The target is FAD synthase from Pseudonocardiaceae.

Target sequence: MPNGLREARPVLRAGTGSAATVVDVSRVLPRPRIVAIGTFDGVHRGHRLVVEGCDTVLTFHPHPRAVLAPGERSSVLTDRTRQLRRLASLGVSEVVVVPFDAAWARVPAAEFVDRVLVDRLSAEHVCVGANFRFGAQGAGSPQTLAADGRFGTSVVPLLVDAGEPVSSSRIRVLIDSGDVEQAAGLLGAPHIQPATRDGDGRLHFAPELAVPRSGDFEVLIDGTPGRWRPAQPPGAGAAGPGAETVEVTFLRPVGASW

Starting nanobody, numbered sequentially along the chain: EVQLVESGGGLVQPGGSLTLSCAASGSISNIIRMAWYRQAPGKKRELVAGITSRGRIFYADSVKGRFTISRDNAKNSVYLQMNSLRAEDTAVYYCAVFVMRGRRRRHWGQGTLVTVSS

Backbone model:
């Protein structure tokens, strides 16, 4: 059994259910919470250390980088459904979402703490990664949280793999270059993306999803073995009417095309 | 290493009462929360009640008004008084503590079975 967590960990009281509940920050009711804060795209091995023991995740959608640097690309490692499943497997009962926009980007760090962490969430304890920044101009830091005194703070060191931090950016680079096996190693889970399958059997991925840019891959399509390679030209294939949604698991590259 | 020892489980009739206890020992530093979880057959483990180091208490809606959590700081112990027990309270009950430091911040006991049956 994995240390500290079980796959069948019960879902805590979070609104209504047997699984993690997603709630807009404006609609949450205060209760004592142990809160992990971050984007958690991928729910990779480093994220799991931050989320460990937390009952609530506070996250942001769309990703703050998409709002703050709209010309930069940041592919998505996990769709929302998969993110929620992975967080629930870690014992998270509630995912509170800040609907991030330009107005939220201007909120000072102290105001974010007062209104979100203290007033809305009634946080008893907050868990963040060592590189976490928040509030206008990134002025908020883990030390800002630790110094507050109204809640406890755990600052989780970055997980290092082979001398480098495990990060969503590093995983995106691996997926872009076709190294889906190493990406899965850093994620601690297979790389899986939703796709639509058209009448010809072709797979179409939404353009924001992280998938290999080139190469030929062994995959599972809803659990059934298959092969896939990126469309040429890129973006040629929107799925037509009657397409079905499938889950594609990227297993390994085929042959010597690295 | 943190050790948690639960006791107090057993067989009880509907409407009856039980008190669960959990004593924490070992490398305990900066306990943030002590809590009770339960897991019924075929279901996921769920939080029942918690008490933080600041004295704040939380109950699942399904047990509010029937269960009471309390803590003895001198003994590093937490208790769950369960009154007005119902068949749906049948589960293995687990003690858990959350500590501030370490890679593994949540620790579990071995569990104690509570069976509510006529």
């Amino acid at each position: 059994m994995p240390n500290g967590l079980r796959e069948a960990r019960p879902v805590l009281r979070a609104g209504t259910g047997s699984a993690a509940t997603v709630v807009d920050v404006s609609r949450v009711l205060p209760r004592p919470r142990i809160v992990a804060i971050g984007t958690f795209d991928g729910v990779h091995r480093g994220h799991r250390l931050v989320v460990e023991g937390c009952d609530t995740v506070l996250t942001f959608h769309p990703h703050p980088r998409a709002v703050l640097a709209p010309g930069e690309r940041s592919s998505v490692l996990t769709d929302r459904t998969r993110q929620l499943r992975r967080l629930a497997s870690l014992g998270v009962s509630e995912v509170v979402v800040v609907p991030f926009d330009a107005a939220w980007a201007r909120v000072p760090a102290a105001e974010f703490v007062d209104r979100v962490l203290v007033d809305r969430l009634s946080a008893e304890h907050v868990c963040v990664g060592a590189n976490f920044r928040f509030g206008a101009q990134g002025a908020g830091s883990p030390q800002t949280l630790a110094a507050d005194g109204r809640f406890g703070t755990s600052v989780v060191p970055l997980l290092v793999d082979a001398g480098e931090p495990v990060s969503s950016s590093r995983i995106r680079v691996l997926i872009d270059s076709g190294d889906v096996e190493q990406a899965a190693g850093l994620l601690g889970a297979p790389h899986i993306q939703p796709a639509t399958r058209d009448g010809d059997g072709r797979l179409h991925f939404a353009p924001e999803l992280a998938v290999p840019r080139s190469g030929d891959f062994e995959v599972l399509i809803d659990g059934t073995p298959g092969r896939w390679r990126p469309a040429q030209p890129p973006g040629a294939g929107a799925a037509g009417p009657g397409a079905e949604t499938v889950e594609v698991t990227f297993l390994r590259p085929v042959g010597a095309s690295w | 290493e943190v050790q948690l020892v639960e006791s107090g489980g057993g067989l009880v009739q509907p409407g009856g009462s039980l008190t669960l206890s959990c004593a924490a020992s070992g490398s305990i530093s900066n306990i943030i929360r002590m809590a009770w979880y339960r897991q019924a057959p075929g279901k996921k483990r769920e939080l029942v009640a918690g008490i933080t180091s600041r004295g704040r208490i939380f109950y699942a809606d399904s047990v509010k008004g029937r269960f009471t959590i309390s803590r003895d700081n001198a003994k590093n112990s937490v208790y769950l008084q369960m009154n007005s027990l119902r068949a749906e309270d049948t589960a293995v009950y687990y003690c858990a503590v959350f500590v501030m430091r370490g890679r593994r911040r949540r620790h579990w006991g071995q569990g104690t079975l509570v069976t509510v049956s006529s």

Every structure and binding outcome here is a computed prediction, not a measurement.

The first candidate pairs T52Q and R54N in the binder's CDR2 loop, and it is predicted to lose affinity relative to the starting design. The binder's Thr52 hydrogen-bonds to the target's Glu124, while its Arg54 lies against target Glu124 and Phe151 and bonds to the backbone of Gly149 and Arg150. The candidate has no reliable pose, so its contacts are unknown. The starting sequence remains the working design, the best so far and the base for the next candidate.

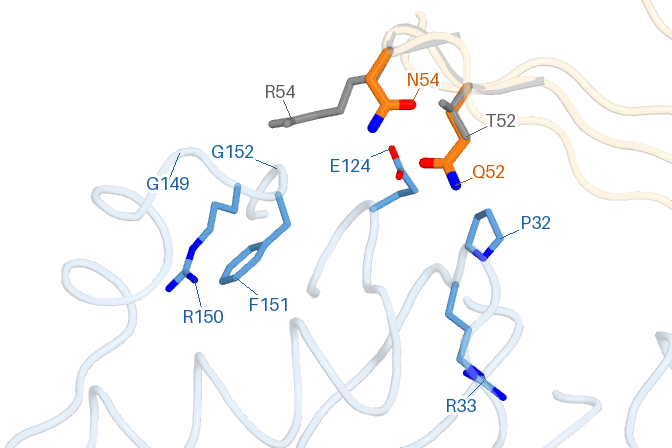
T52Q and R54N on the earlier pose, with old side chains in gray, new ones in orange, and target residues including Glu124 and Phe151 in blue. Only one of the repeated predictions is pictured each time, with dashes for its possible hydrogen bonds; only those that persist from model to model count as bonds in the text.

In the model, M100F in CDR3 appears to compromise binding. The binder's Met100 rests on the target's His125 and makes a backbone hydrogen bond to its Ser154. A rigid ring may fit these strands less easily than flexible methionine, though the candidate cannot be placed well enough to check.

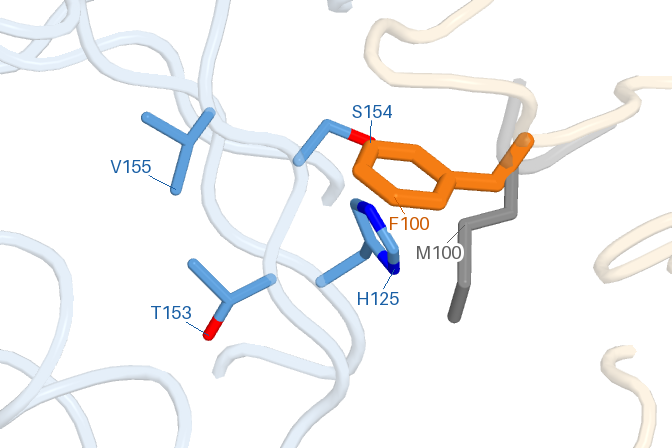
M100F on the earlier pose, near target His125 and Ser154.

With I32S in CDR1 and I57W in CDR2, predicted engagement of the target wanes. The binder's Ile32 packs against target His125, whereas its Ile57 only grazes target Pro32. Serine offers less nonpolar surface and tryptophan adds bulk, so either could be responsible, and no dependable pose emerges.

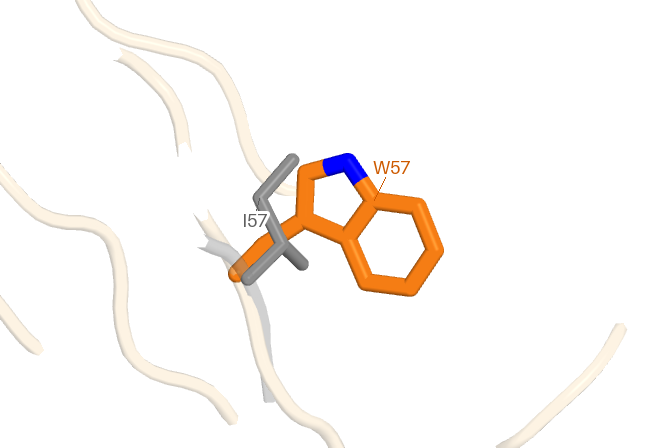
I57W on the earlier pose, with no target residue close enough to draw.

If F58S and R103T are applied, binding is expected to go down. The binder's Phe58 in CDR2 leans on target Arg31, and its Arg103 in CDR3 brushes target Leu49, Glu52 and Leu159. Losing the ring's packing is a plausible cost, but the new pose is uncertain and the two effects cannot be separated.

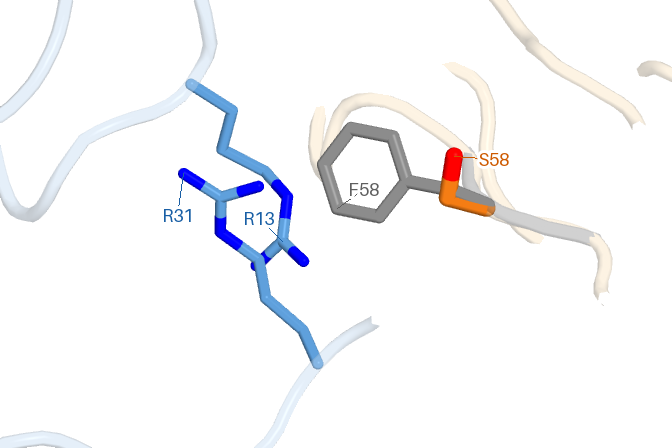
F58S on the earlier pose, with target Arg13 and Arg31.

After Y59Q and F98W, the binder shows a predicted gain in affinity over the working design. In CDR3, Phe98 packs against the target's Ile34 and Gly53. Trp98 keeps the Ile34 contact and hydrogen-bonds to the Gly53 backbone, which a phenylalanine side chain cannot do. In CDR2, Gln59 just reaches target Leu5, where tyrosine has no steady contact.

The binder also shifts. Its Arg33 gains a salt bridge to target Glu124 and its Thr52 meets target Pro32, while its Arg106 lets go of target Glu52 and Gly53. The gain belongs to the pair, and both substitutions enter the working design.

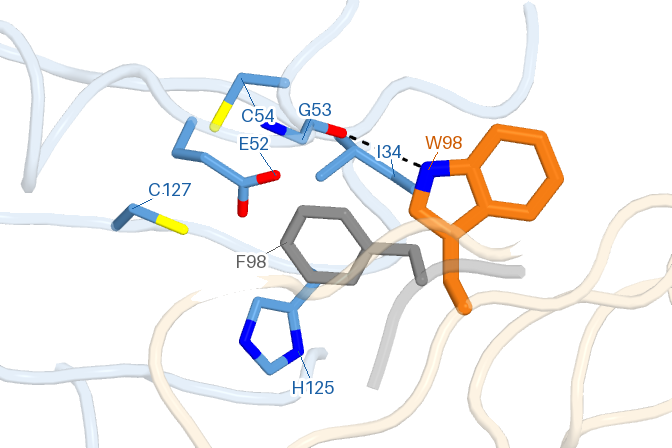
F98W with target Ile34, Gly53 and their neighbors.

G55N together with R103E appears to weaken modeled binding. Binder position 55 in CDR2 has no steady target contact before or after, and position 103 only skims target Leu49 and Glu52 in both designs. The pose moves, but these contacts do not explain the loss, and neither substitution is kept.

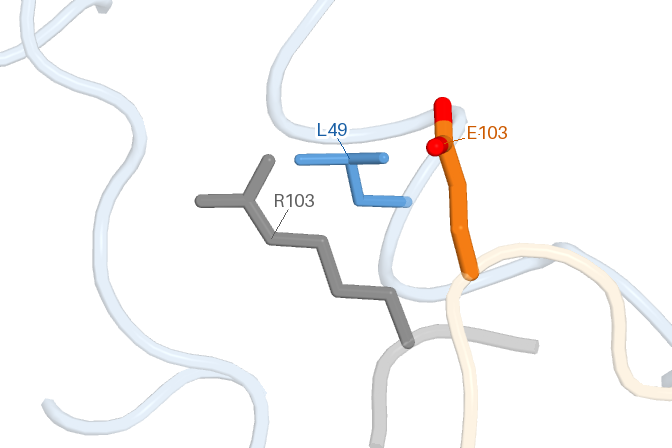
R103E beside target Leu49.

Predicted engagement by the candidate carrying I32L and R104W falls sharply. In the working design, Ile32 sits against target Ile34 and His125, while Arg104 in CDR3 hardly reaches target Glu52. The candidate has no trustworthy pose. Leucine's different branching could spoil the packing, or tryptophan could be too large for its surroundings.

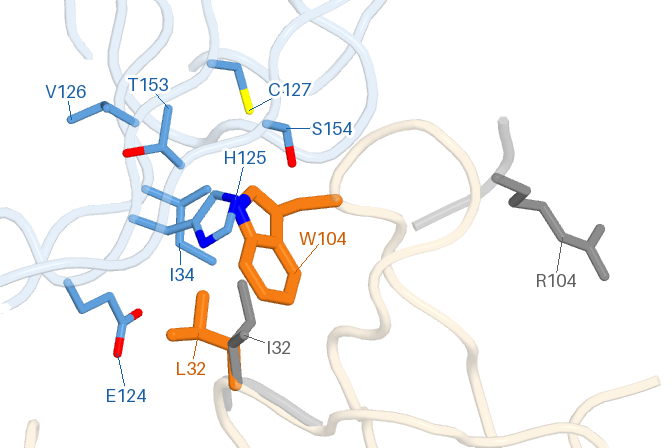
I32L and R104W on the earlier pose, near target Ile34, His125 and Cys127.

If R56W and R105W are introduced, binding is expected to drop steeply. The binder's Arg56 in CDR2 lies on target Pro32 and hydrogen-bonds to Ser122, and its Arg105 in CDR3 bonds to the target backbone at Leu49, Val50 and Glu52. Tryptophan cannot reproduce arginine's fan of hydrogen-bond donors, which may matter at either site, although the model cannot place this candidate with confidence.

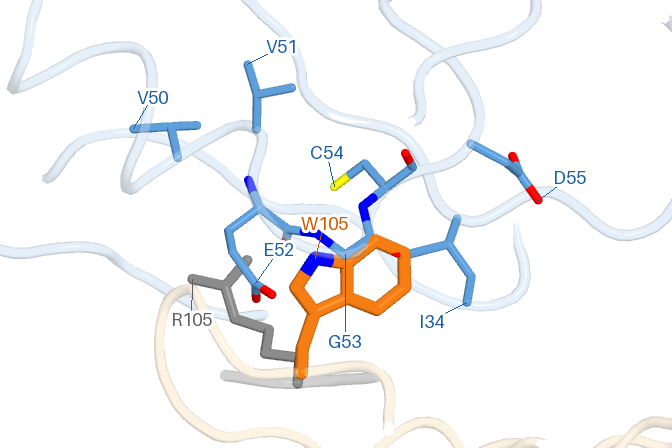
R105W on the earlier pose, alongside target Val50, Glu52 and Gly53.

After R104V alone, the binder shows a large predicted gain in affinity. Where Arg104 merely grazes target Glu52, Val104 nestles against the target's Ile34, Gly53, His125 and Cys127. A compact nonpolar side chain probably suits this largely uncharged patch much better than a long, charged one.

The pose shifts as well: the binder's Arg103 gains a salt bridge to target Glu52, its Met100 leaves target His125, and its Arg105 loses the bonds to target Leu49 and Val50. A substitution can evidently give up hydrogen bonds and still come out well ahead. Val104 joins the working design.

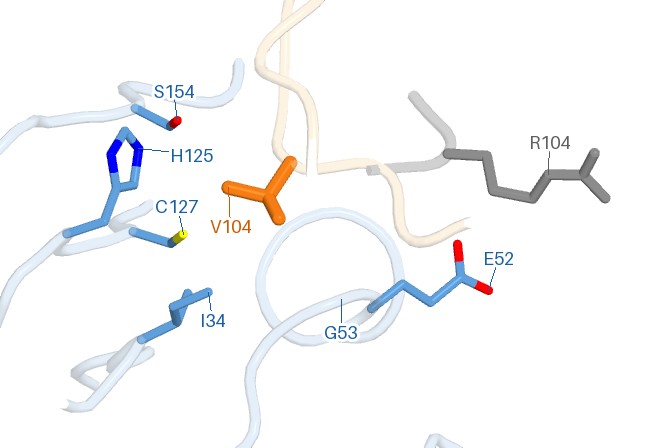
R104V with the old binder laid onto the new pose, among target Ile34, Gly53, His125 and Cys127.

In the model, F58D with W98T appears to boost binding. The binder's Phe58 by now rests on target Pro32. Asp58 keeps that contact and adds packing and a salt bridge with target Arg31, a natural partner for an acid. Thr98 still touches target Ile34 but gives up tryptophan's bond to the Gly53 backbone.

The target's Glu124 changes partners too, losing its salt bridge with binder Arg33 and gaining one with Arg54, plus a hydrogen bond from Thr52. Binder Arg33 and Thr52 both lose contacts with target Pro32. The new charge pair at position 58 is an attractive explanation, but neither substitution is tested alone. Both are carried forward.

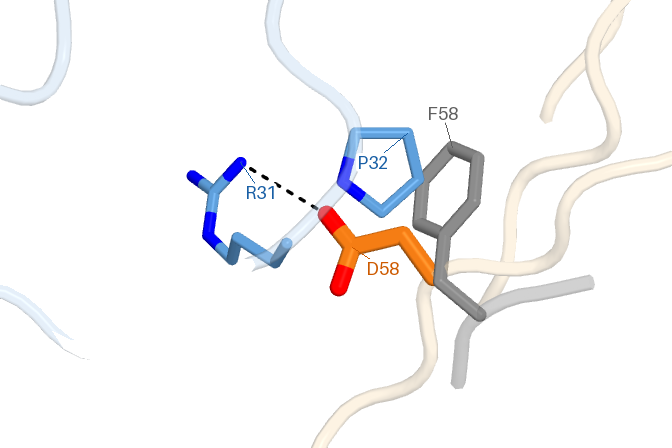
F58D next to target Arg31 and Pro32.

Modeled engagement wanes greatly with D58S and R103T. The binder's Ser58 retains target Pro32 but loses Arg31. Its Thr103 only brushes target Leu49 and Val156, where arginine packs against Leu49 and pairs with Glu52. Both substitutions thus remove a salt bridge, and the one that binder Arg105 forms with Glu52 in the shifted pose apparently does not compensate.

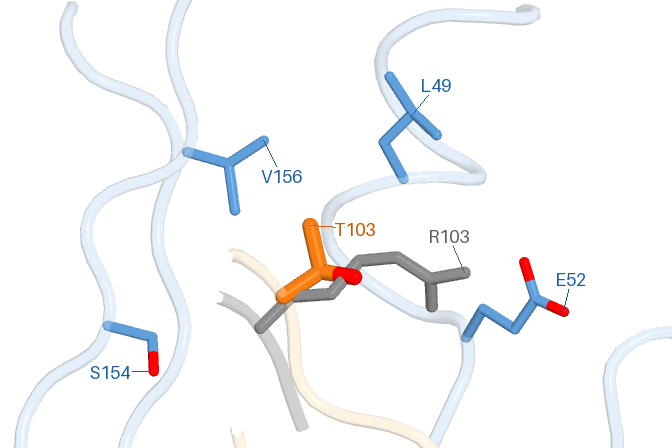
R103T with target Leu49, Glu52 and Val156.

If R54H is applied alone, predicted binding goes far down. The binder's His54 still contacts target Phe151 but loses arginine's packing and salt bridge with Glu124. The pose shifts, and binder Thr52 loses its hydrogen bond to the same glutamate. Histidine is shorter and mostly neutral, so this site seems to need arginine's reach and charge.

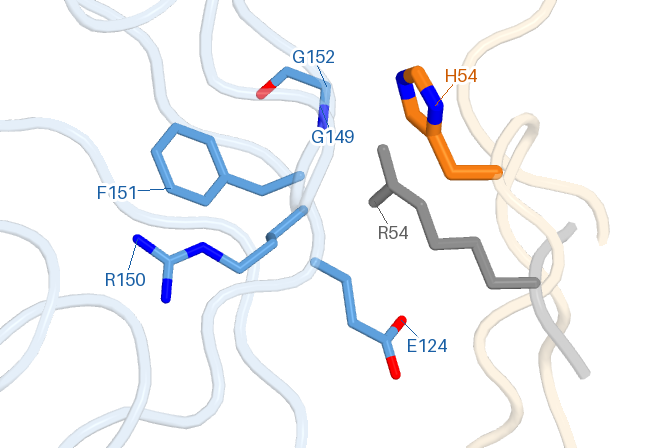
R54H near target Glu124 and Phe151.

After R33I in CDR1, the binder shows a large loss in computed affinity. Isoleucine preserves the packing against target Ile34 but cannot replace arginine's salt bridge to target Asp55, which is probably a major cost. Elsewhere, binder Ile32 leaves target Ile34, binder Thr52 replaces Arg56 against target Pro32, and binder Arg45 comes near the like-charged target Arg9.

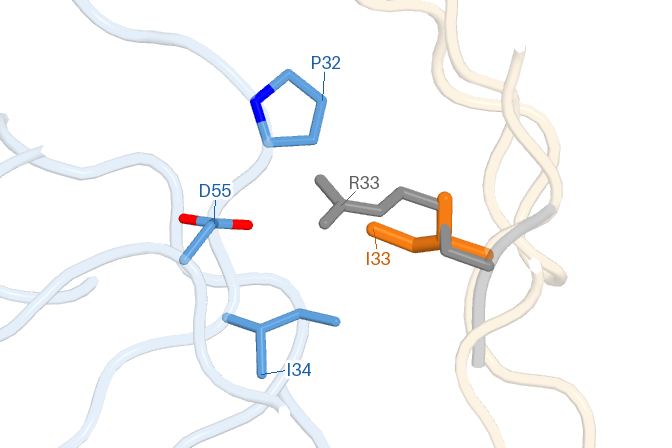
R33I with target Pro32, Ile34 and Asp55.

R103L appears to be neutral for predicted binding. Leucine trades arginine's contacts with target Leu49 and Glu52 for packing against Val156, while binder Arg105 settles onto Glu52 and bonds to its backbone. The salt bridge at position 103 therefore seems replaceable. This points toward D58S in the earlier loss with R103T, although threonine may simply pack less well than leucine. The working design keeps Arg103.

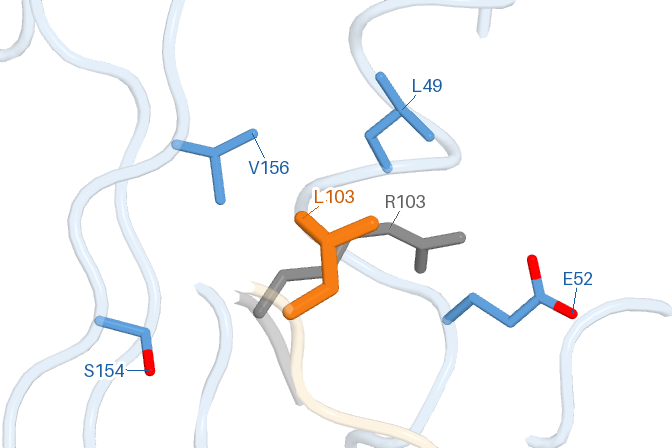
R103L among target Leu49, Glu52, Ser154 and Val156.

Engagement by the candidate with T52K and T98I is predicted to weaken severely. The binder's Thr52 packs against and hydrogen-bonds to target Glu124, and its Thr98 touches target Ile34. Lysine might seem a good partner for glutamate, but it could crowd a site already served by binder Arg54 and Arg56. Without a reliable pose this is conjecture, and Ile98 may contribute.

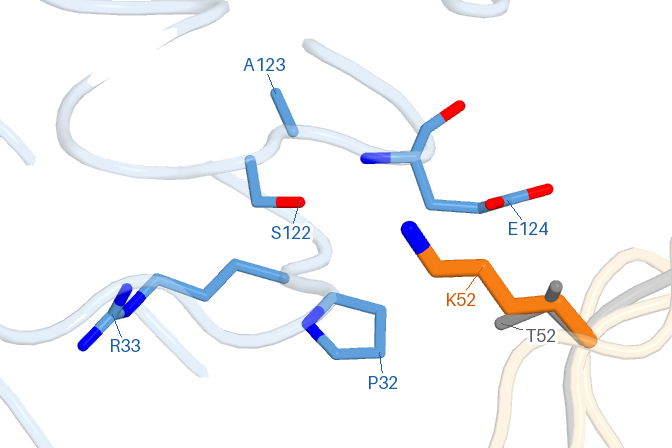
T52K on the earlier pose, near target Pro32, Ser122 and Glu124.

If D58S is combined with M100F, binding is expected to fall a long way. The binder's Ser58 again keeps target Pro32 and loses the salt bridge to Arg31, while Phe100 lies against target Ser154 as methionine does. The visible loss is at position 58, but M100F alone is unfavorable in the starting design and may share the blame.

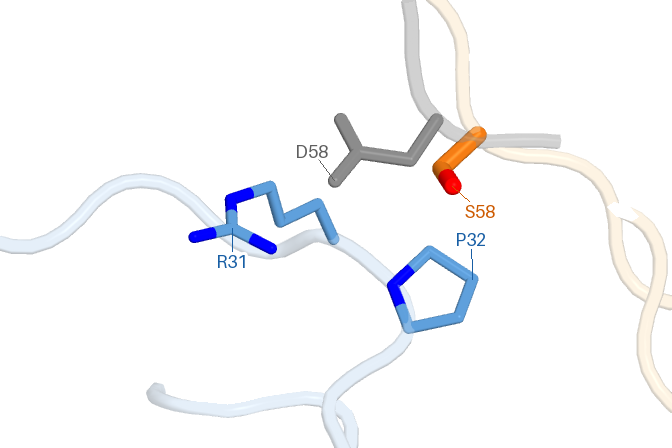
D58S beside target Arg31 and Pro32.

After R54D and D58S, predicted affinity is far below that of the working design. The substitutions remove the side chains that form salt bridges with target Glu124 and Arg31, respectively, and binder Asp54 would bring a negative charge toward Glu124. Repulsion is a reasonable inference, though there is no dependable pose to confirm it.

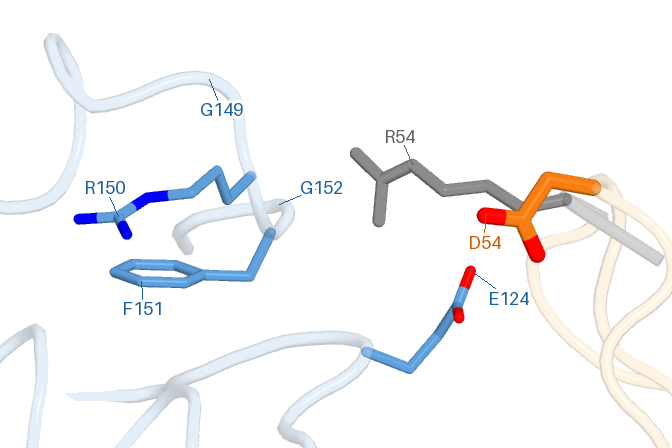
R54D on the earlier pose, with target Glu124, Arg150 and Phe151.

The best design overall carries F58D, Y59Q, F98T and R104V relative to the start. It is predicted to bind far better than the starting nanobody, and its interface is modeled with confidence.

Final sequence: EVQLVESGGGLVQPGGSLTLSCAASGSISNIIRMAWYRQAPGKKRELVAGITSRGRIDQADSVKGRFTISRDNAKNSVYLQMNSLRAEDTAVYYCAVTVMRGRVRRHWGQGTLVTVSS

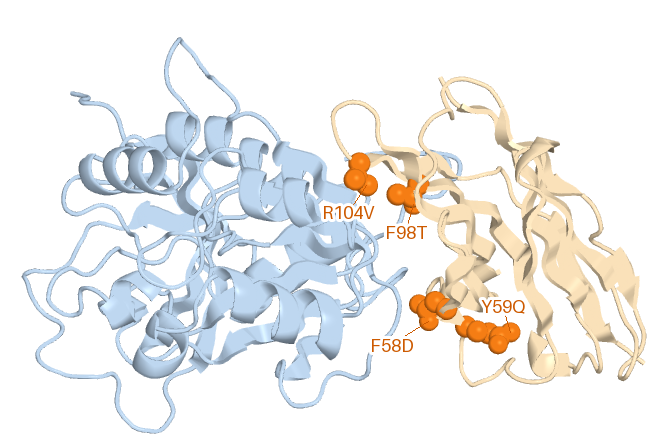
The whole final complex, with the target in pale blue, the binder in pale orange, and side chains that differ from the start as orange spheres.

For this target, the predictions favor compact nonpolar packing combined with matched charges. The clearest evidence comes from single substitutions, which support valine at binder position 104 against target Gly53, His125 and Cys127, arginine at 33 for target Asp55, and arginine at 54 for target Glu124 and Phe151. Methionine is also preferred to phenylalanine at binder position 100, beside target Ser154.

Paired substitutions give less direct support to the binder's Asp58 opposite target Arg31, its Thr52 and Arg56 around target Glu124, and its Ile32 against target Ile34 and His125. Binder position 98 can contact target Ile34 with either an aromatic ring or threonine, and position 103 does about equally well with arginine or leucine.

The predictions argue against giving up the binder's arginines at 33 and 54. With less certainty, they also disfavor serine at 58, longer side chains at 52, and tryptophan at 56, 104 or 105. The favored binder keeps a small hydrophobic side chain at 104 and offers an opposite charge to each of the target's Arg31, Asp55 and Glu124.